The target was DNA-3-methyladenine glycosylase from Phlebobranchia.

Target sequence: MSRIKSGYNLRMSRKRIPPDDRRQTSKYFKPIPTPDKNKRIDDAFYHVGCQKTAKSLLGMTIARRLGGTTLRCKIVEVEVYTADDKSSHSYNLKQTKRNEAMFMKAGTLYVYMTYGMYYCMNISSAGKGDAVLLRAAEPLEGFEIMQENRAKSTSEKQKKNVTNGPSKLCQALAITKEQDKLDLSTSEEMWLEIGTAVNENEIITCKRIGLNEKRSGDWALKPLRFYIYGNPYVSFKDKLKENNRKI

Starting nanobody (VHH), numbered sequentially along the chain: QVQLVETGGGLVQPGGSLRLSCTASGYTPDWSFDNWVRQAPGKGLEWLSGIITIDGAIYYVDSVKGRFTISRDNAKNTLYLQMNSLQPDDTAVYFCARNEDEFGGFDDFDYWGQGTQVTVSS

Here is the predicted structure of the unmutated complex.
Amino acid sequence: MSRIKSGYNLRMSRKRIPPDDRRQTSKYFKPIPTPDKNKRIDDAFYHVGCQKTAKSLLGMTIARRLGGTTLRCKIVEVEVYTADDKSSHSYNLKQTKRNEAMFMKAGTLYVYMTYGMYYCMNISSAGKGDAVLLRAAEPLEGFEIMQENRAKSTSEKQKKNVTNGPSKLCQALAITKEQDKLDLSTSEEMWLEIGTAVNENEIITCKRIGLNEKRSGDWALKPLRFYIYGNPYVSFKDKLKENNRKI
Amino acid sequence: QVQLVETGGGLVQPGGSLRLSCTASGYTPDWSFDNWVRQAPGKGLEWLSGIITIDGAIYYVDSVKGRFTISRDNAKNTLYLQMNSLQPDDTAVYFCARNEDEFGGFDDFDYWGQGTQVTVSS
């Protein structure tokens, strides 16, 4: 189990030649944000209900600074997890060392490792234990670096296969547990920027991916996944919901 | 209800090869992690390799890289493990195991096959 994860962790560790001031000094300094500070999404964005936050994230830009370069992706697919959700790490408000970020202020990055092999990232929202999983994004800037970050996997040459899944997105953006608990309203390593708003009629609402009905019961079937209709980077399209969209 | 059935085990000499198959029947999920796990006599379970069905991502434990190859035939709903350069310490019962929870762990697979015995002996 842990032996397989080392490929991604070793690559990310090697790329983390620390500019020695970033993570440890962020709580002591408020450095000037990178070039789009006037377009950074402010704190109020995260302080609405989890589902509203999830839908509002669609079309927004996630930015990841790596040294002198900033990677940018448009968020196109998200899922909602709440504390009353049997599928959630925070079910029944259970707080552990692993999921602490879900209980921190809204707009906190929550990163965890699955199967000892890959990471998924979430954004905490209003309500204790509530968070939004980022499933897929469309590359906007720094695609060649994203490909390089993914390159050890024998990934497809197709552009969409670099960031069209939650672990792929983390790999492409060089996200590991070291980004866990970043405050997206103040971090210079990662932040959100205002992008192109997505109208409600462009959003497909459907069941979440990768949930086991035996463990999650009826929660596995609830329509808590949202994605941008027609975007090629969506990890998995629900054809029935697309066909029933707007007639 | 998913059922997993392994075939292809048997007796093989050191240095030999075997190909294991695991056929799944029943419901087909939108996402699964299909795996090979083995248990040597008197030992715990050892995860070997897995493949994620939605995007074809493949993972191996380091000790079998280069010797074992996982693959899947989506049309036949069948998982394979090609095992080359087998040694006596590869002797074990080999199970296919599936998790349909993207956020689960290796100790918590949703479905297991009954296992197939692989014996590597002179």

All structures and effects on binding described here were computed predictions, not measurements.

## Round 1: position 102

Changing the binder's Glu102 to Tyr, in CDR3, ranked worse than the starting design, which remained the reference. The glutamate had formed a salt bridge with target Arg135 and backbone hydrogen bonds with target Tyr118 and Gly210. The variant could not be placed reliably, so the cost of trading that charge for a bulky ring could only be inferred.

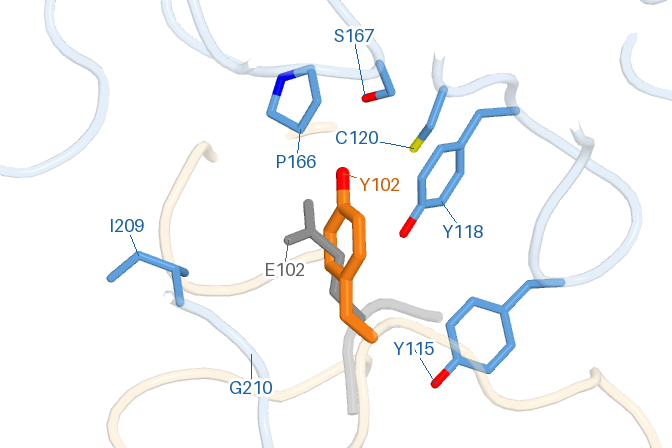
Binder Glu102 (gray) to Tyr (orange), with target residues including Tyr118, Pro166 and Gly210 in blue. These views use one predicted model apiece and draw its polar contacts as dashes; the text counts only contacts that most of the models share.

## Round 2: positions 33 and 110

Phe33 to Glu in CDR1, together with Asp110 to Thr in CDR3, came out far behind in the prediction. Phe33 had rested against target Tyr115 and Met117, while Asp110 had hydrogen-bonded to target Asn212 and paired with Arg215. The new binding mode was uncertain. A charge on a hydrophobic patch, a missing salt bridge or both may have been responsible.

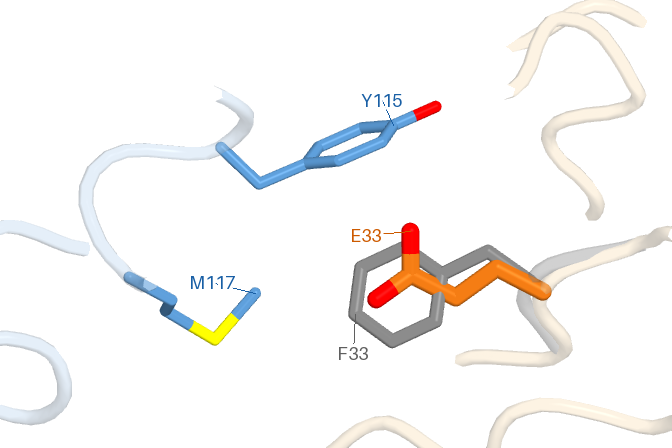
Phe33 to Glu, overlaid on the earlier design's pose, beside target Tyr115 and Met117.

## Round 3: positions 101 and 106

With Asp101 to Ser and Phe106 to Leu, both in CDR3, the design ranked better and became the reference. Ser101 kept the backbone hydrogen bond to target Tyr115 but gave up contact with Asn212 and a salt bridge to Arg215. Leu106 still lay against target Tyr115 and Met117. Binder Glu102 and Gly104 gained backbone hydrogen bonds to target Thr114, and Gly104 also to Tyr115, suggesting that smaller side chains let the loop settle more closely.

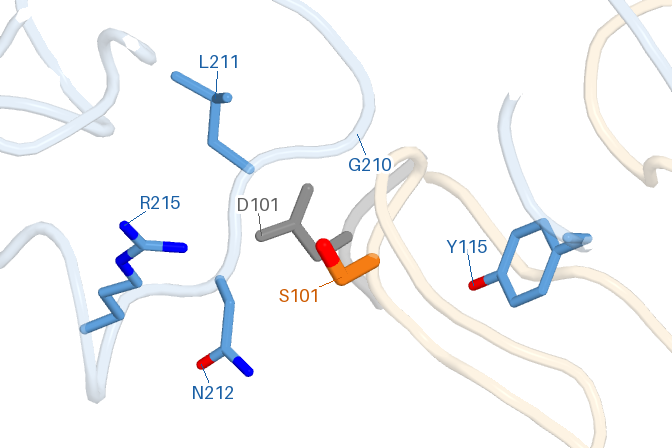
Asp101 to Ser, with target Tyr115, Asn212 and Arg215.

## Round 4: positions 57 and 105

Ala57 to Gln in CDR2 and Gly105 to Asp in CDR3 came out ahead, and both were carried forward. Alanine had scarcely reached target Ser167 and Lys168, whereas the longer, polar glutamine hydrogen-bonded to the serine and lay along the lysine. Binder Asp55 also gained a salt bridge to that lysine, although Glu102 lost its bond to target Thr114. Position 105 only grazed target Tyr115 before and after. The contacts pointed toward Gln57, but neither change was tested alone.

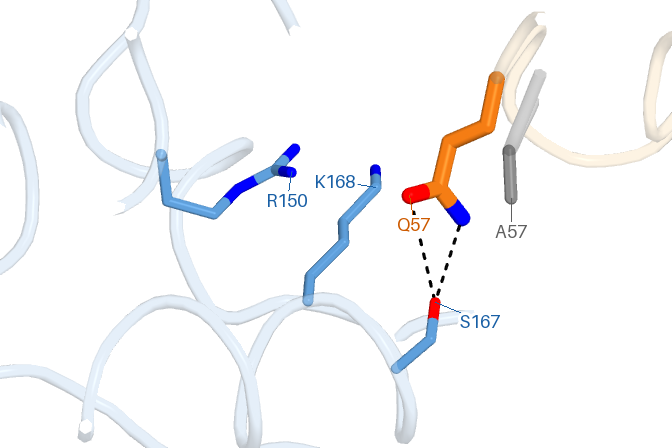
Ala57 to Gln, near target Arg150, Ser167 and Lys168.

## Round 5: positions 31 and 103

The pairing of Trp31 to Tyr in CDR1 with Phe103 to Leu in CDR3 was expected to hurt. Tyr31 stayed against target Ile209 and Gly210 and added a hydrogen bond to Tyr118. Leu103 retained target Tyr112 and met His89, but lost Leu133 and Leu211. Reduced hydrophobic contact may have outweighed the new hydrogen bonding.

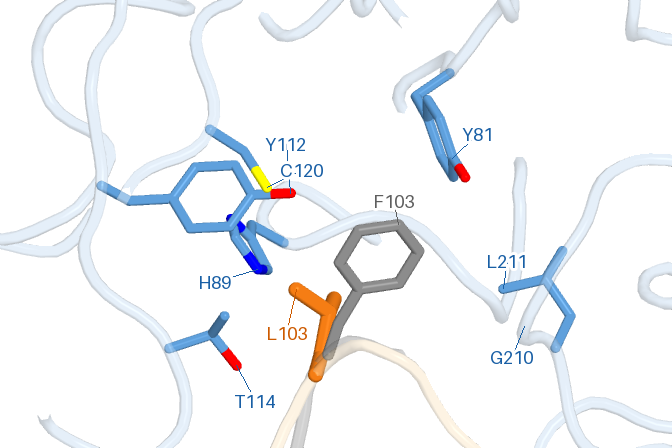
Phe103 to Leu, among target His89, Tyr112 and Leu211.

## Round 6: position 106

Leu106 to Phe, restoring the original CDR3 residue, ranked worse. The ring kept contact with target Tyr115 and Met117 and also reached Ile4 and Ser6, so the contacts did not explain the result. This single change did show that leucine was preferred in this background.

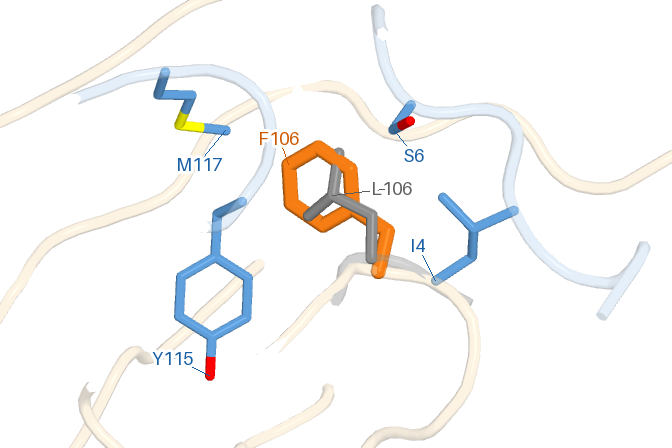
Leu106 to Phe, with target Ile4, Ser6, Tyr115 and Met117.

## Round 7: position 30

Asp30 to Arg in CDR1 came out about level with the reference and was not kept. The salt bridge to target Lys207 gave way to contact with Ile209 and Phe236, close to the like charge of target Arg225. Extra packing may have offset the poorer electrostatics.

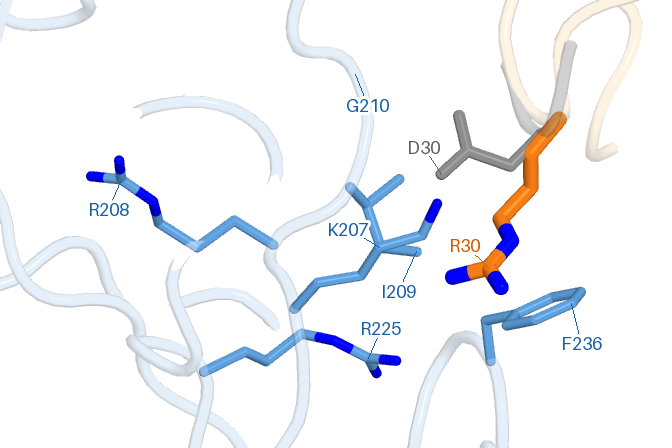
Asp30 to Arg, near target Lys207, Ile209, Arg225 and Phe236.

## Round 8: positions 54 and 108

Ile54 to Thr in CDR2, combined with Asp108 to Asn in CDR3, fell behind the reference. Isoleucine had leaned on target Phe236, which the smaller threonine only brushed. The neutral asparagine lost the salt bridge to target Arg215. Either loss could have accounted for the result, despite new hydrogen bonds elsewhere.

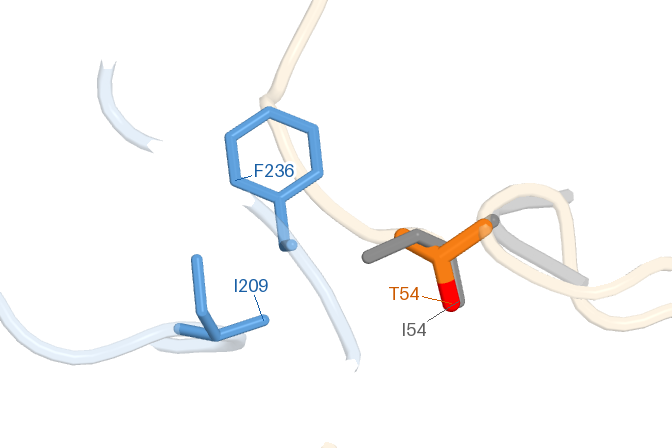
Ile54 to Thr, beside target Ile209 and Phe236.

## Round 9: position 33

On its own, Phe33 to Pro in CDR1 ranked far worse. No dependable model of the complex emerged. Proline probably could not replace the aromatic ring against target Tyr115 and Met117, and its constrained backbone may also have distorted the loop.

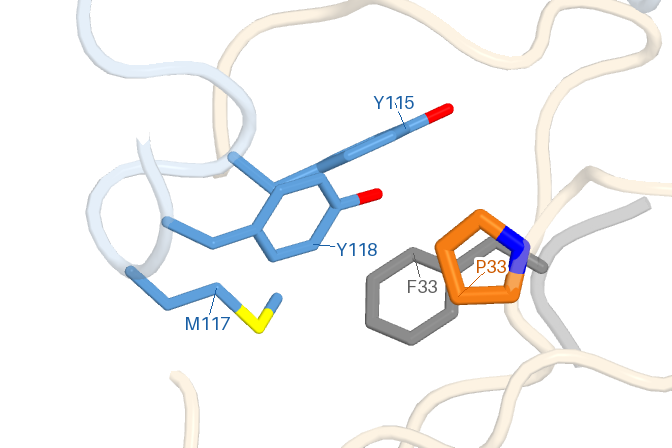
Phe33 to Pro, with target Tyr115, Met117 and Tyr118.

## Round 10: positions 30 and 102

Asp30 to Glu in CDR1 and Glu102 to Trp in CDR3 were together expected to hurt. Glu30 preserved the salt bridge to target Lys207 and reached Phe236. Trp102 spread across target Tyr118, Cys120 and Pro166 but offered no charge for Arg135, and neighbouring binder Phe103 lost contact with target Leu133 and Leu211. Those losses made the tryptophan the likelier cause.

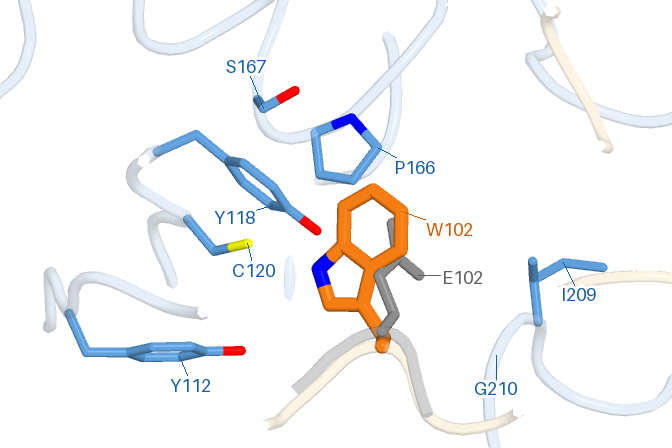
Glu102 to Trp, among target Tyr118, Cys120, Pro166 and Gly210.

## Round 11: positions 30 and 102

A variant carrying Asp30 to Lys and Glu102 to Asp ranked worse. Lys30 touched target Phe236 but put a positive charge beside Lys207. Asp102 kept the backbone bond to target Gly210, yet was apparently too short to pair with Arg135. Binder Phe103 shifted from target Leu133 and Leu211 to His89 and Arg98. Since arginine had been tolerated at position 30, the shorter acid seemed the more probable problem.

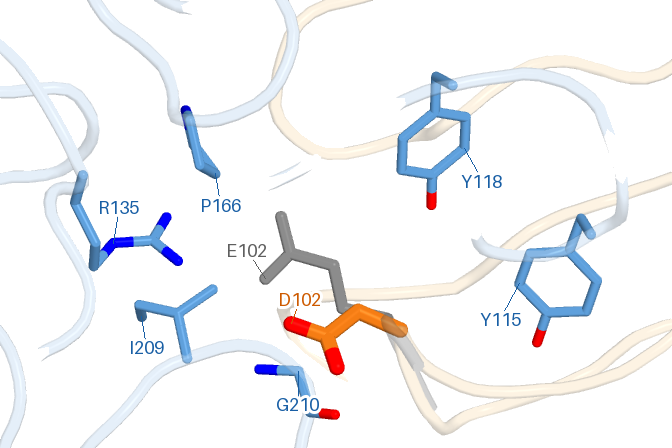
Glu102 to Asp, with target Tyr118, Arg135 and Gly210.

## Round 12: positions 102 and 108

Glu102 to Asp with Asp108 to Tyr, both in CDR3, came out far behind. Asp102 again lacked the salt bridge to target Arg135, and Tyr108 replaced the one to target Arg215 with only glancing contact. The pairing of binder Asp55 with target Lys168 also disappeared. Losing charge partners across the site plausibly explained the size of the drop.

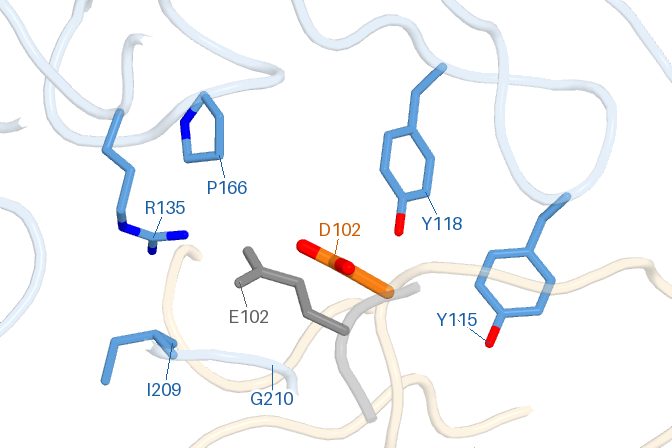
Glu102 to Asp, near target Tyr115, Arg135 and Pro166.

## Round 13: position 104

The prediction put Gly104 to Asn, in CDR3, behind the reference. Glycine's backbone had hydrogen-bonded to that of target Tyr115. Asparagine instead pressed against the tyrosine and made a backbone hydrogen bond to target Thr114, while binder Leu106 lost contact with target Met117. A side chain here may have nudged the loop out of its preferred shape.

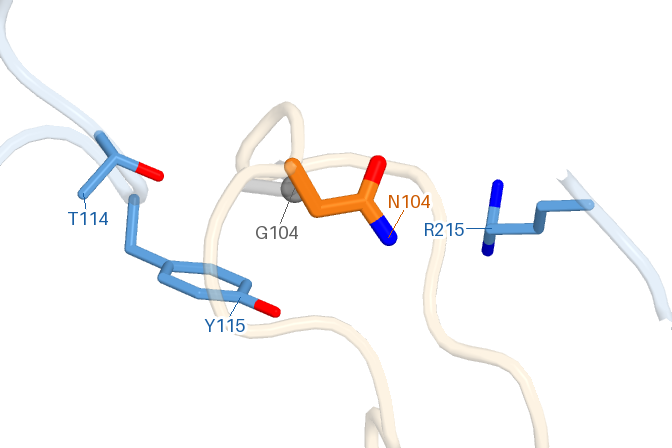
Gly104 to Asn, with target Thr114, Tyr115 and Arg215.

## Round 14: position 109

Phe109 to Ile in CDR3 was expected to help, and this variant became the reference. Both side chains sat against target Ile4. With isoleucine, binder Asp107 gained a salt bridge to target Arg3, although Gly104 lost its backbone bond to target Tyr115. The smaller hydrophobic residue may have let the target's N-terminal segment fit better against the loop.

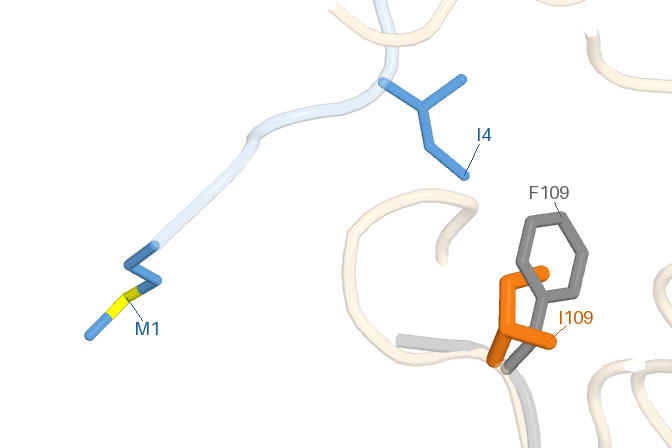
Phe109 to Ile, beside target Met1 and Ile4.

## Round 15: positions 57 and 108

Combining Gln57 to Glu in CDR2 with Asp108 to Trp in CDR3 ranked far worse. Gln57, by now hydrogen-bonded to target Arg150 as well as Ser167, gave up those bonds for a glutamate salt bridge to Arg150. Trp108 lay against target Ser2 and Arg215 but lost aspartate's salt bridge and backbone hydrogen bond to the latter. Binder framework residues Leu45 and Trp47 also lost their backbone bonds to target Lys5. The result fitted a need for an acid at 108, though that position was never changed alone.

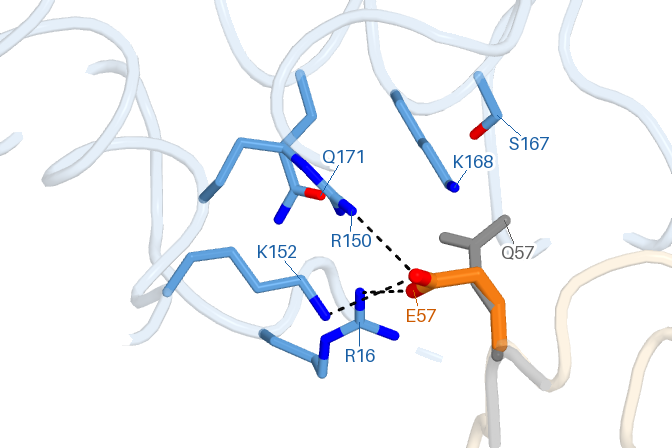
Gln57 to Glu, with target Arg150, Ser167 and Lys168.

## Round 16: position 104

Gly104 to Arg in CDR3 came out far behind in the prediction. Glycine had only lightly touched target Thr114 and Tyr115. Arginine contacted that tyrosine and restored the backbone bond to it, but brought a positive charge against target Arg215, while binder Phe103 lost target Leu211. Repulsion added to bulk may explain why the drop was larger than with asparagine.

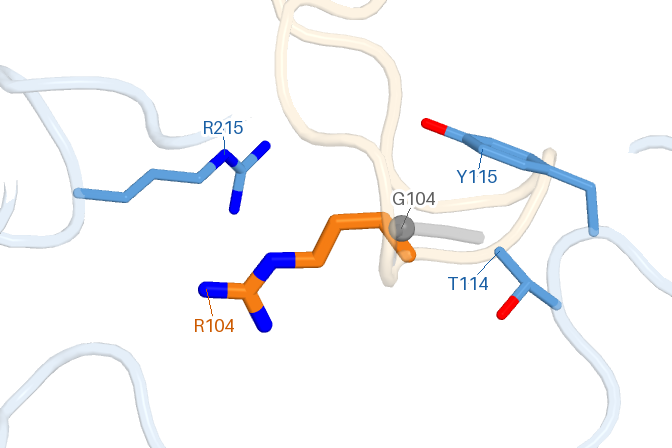
Gly104 to Arg, near target Thr114, Tyr115 and Arg215.

## The final design

The best design was that of round 14, which ranked far better than the start. It carried Ala57 to Gln, Asp101 to Ser, Gly105 to Asp, Phe106 to Leu and Phe109 to Ile, and its interface was predicted with confidence.

Final sequence: QVQLVETGGGLVQPGGSLRLSCTASGYTPDWSFDNWVRQAPGKGLEWLSGIITIDGQIYYVDSVKGRFTISRDNAKNTLYLQMNSLQPDDTAVYFCARNESEFGDLDDIDYWGQGTQVTVSS

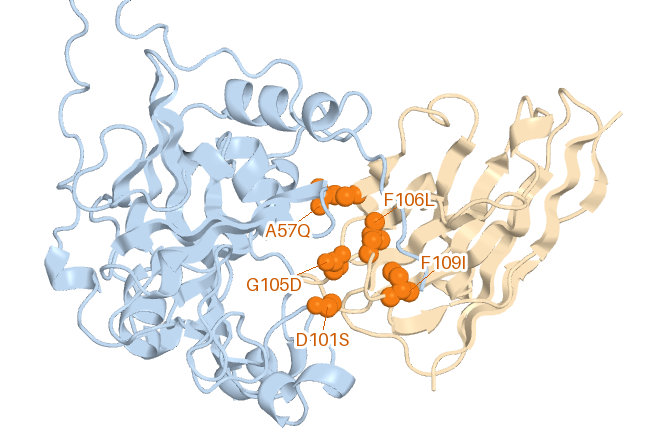
The final complex, with the target pale blue, the binder pale orange and side chains that differ from the start as orange spheres.

## What the predictions favored

The predictions favored acids placed to meet this target's basic residues: binder Glu102 with target Arg135, Asp108 and Asp110 with Arg215, Asp55 with Lys168, and Asp107 with Arg3. Reach seemed to matter as well as charge, since aspartate at 102 missed its partner. Not every acid was needed: Asp101 was lost in an improved design, and position 30 tolerated arginine.

Hydrophobic residues supplied much of the remaining interface, with binder Phe33 on target Tyr115 and Met117, Phe103 among Tyr112, Leu133 and Leu211, Trp31 on Ile209, and Ile54 on Phe236. The binder's framework Val37, Leu45, Trp47 and Trp112 met the target's N-terminal segment but were never varied. In CDR3, single changes favored leucine at 106 and isoleucine at 109 over phenylalanine, and glycine at 104. Support for a long polar residue at 57 and a small one at 101 came only from paired changes.

The predictions argued against replacing binder Phe33 with glutamate or proline, shortening Glu102 or making it aromatic, removing the charge of Asp108, and adding a side chain at 104, especially a positive one.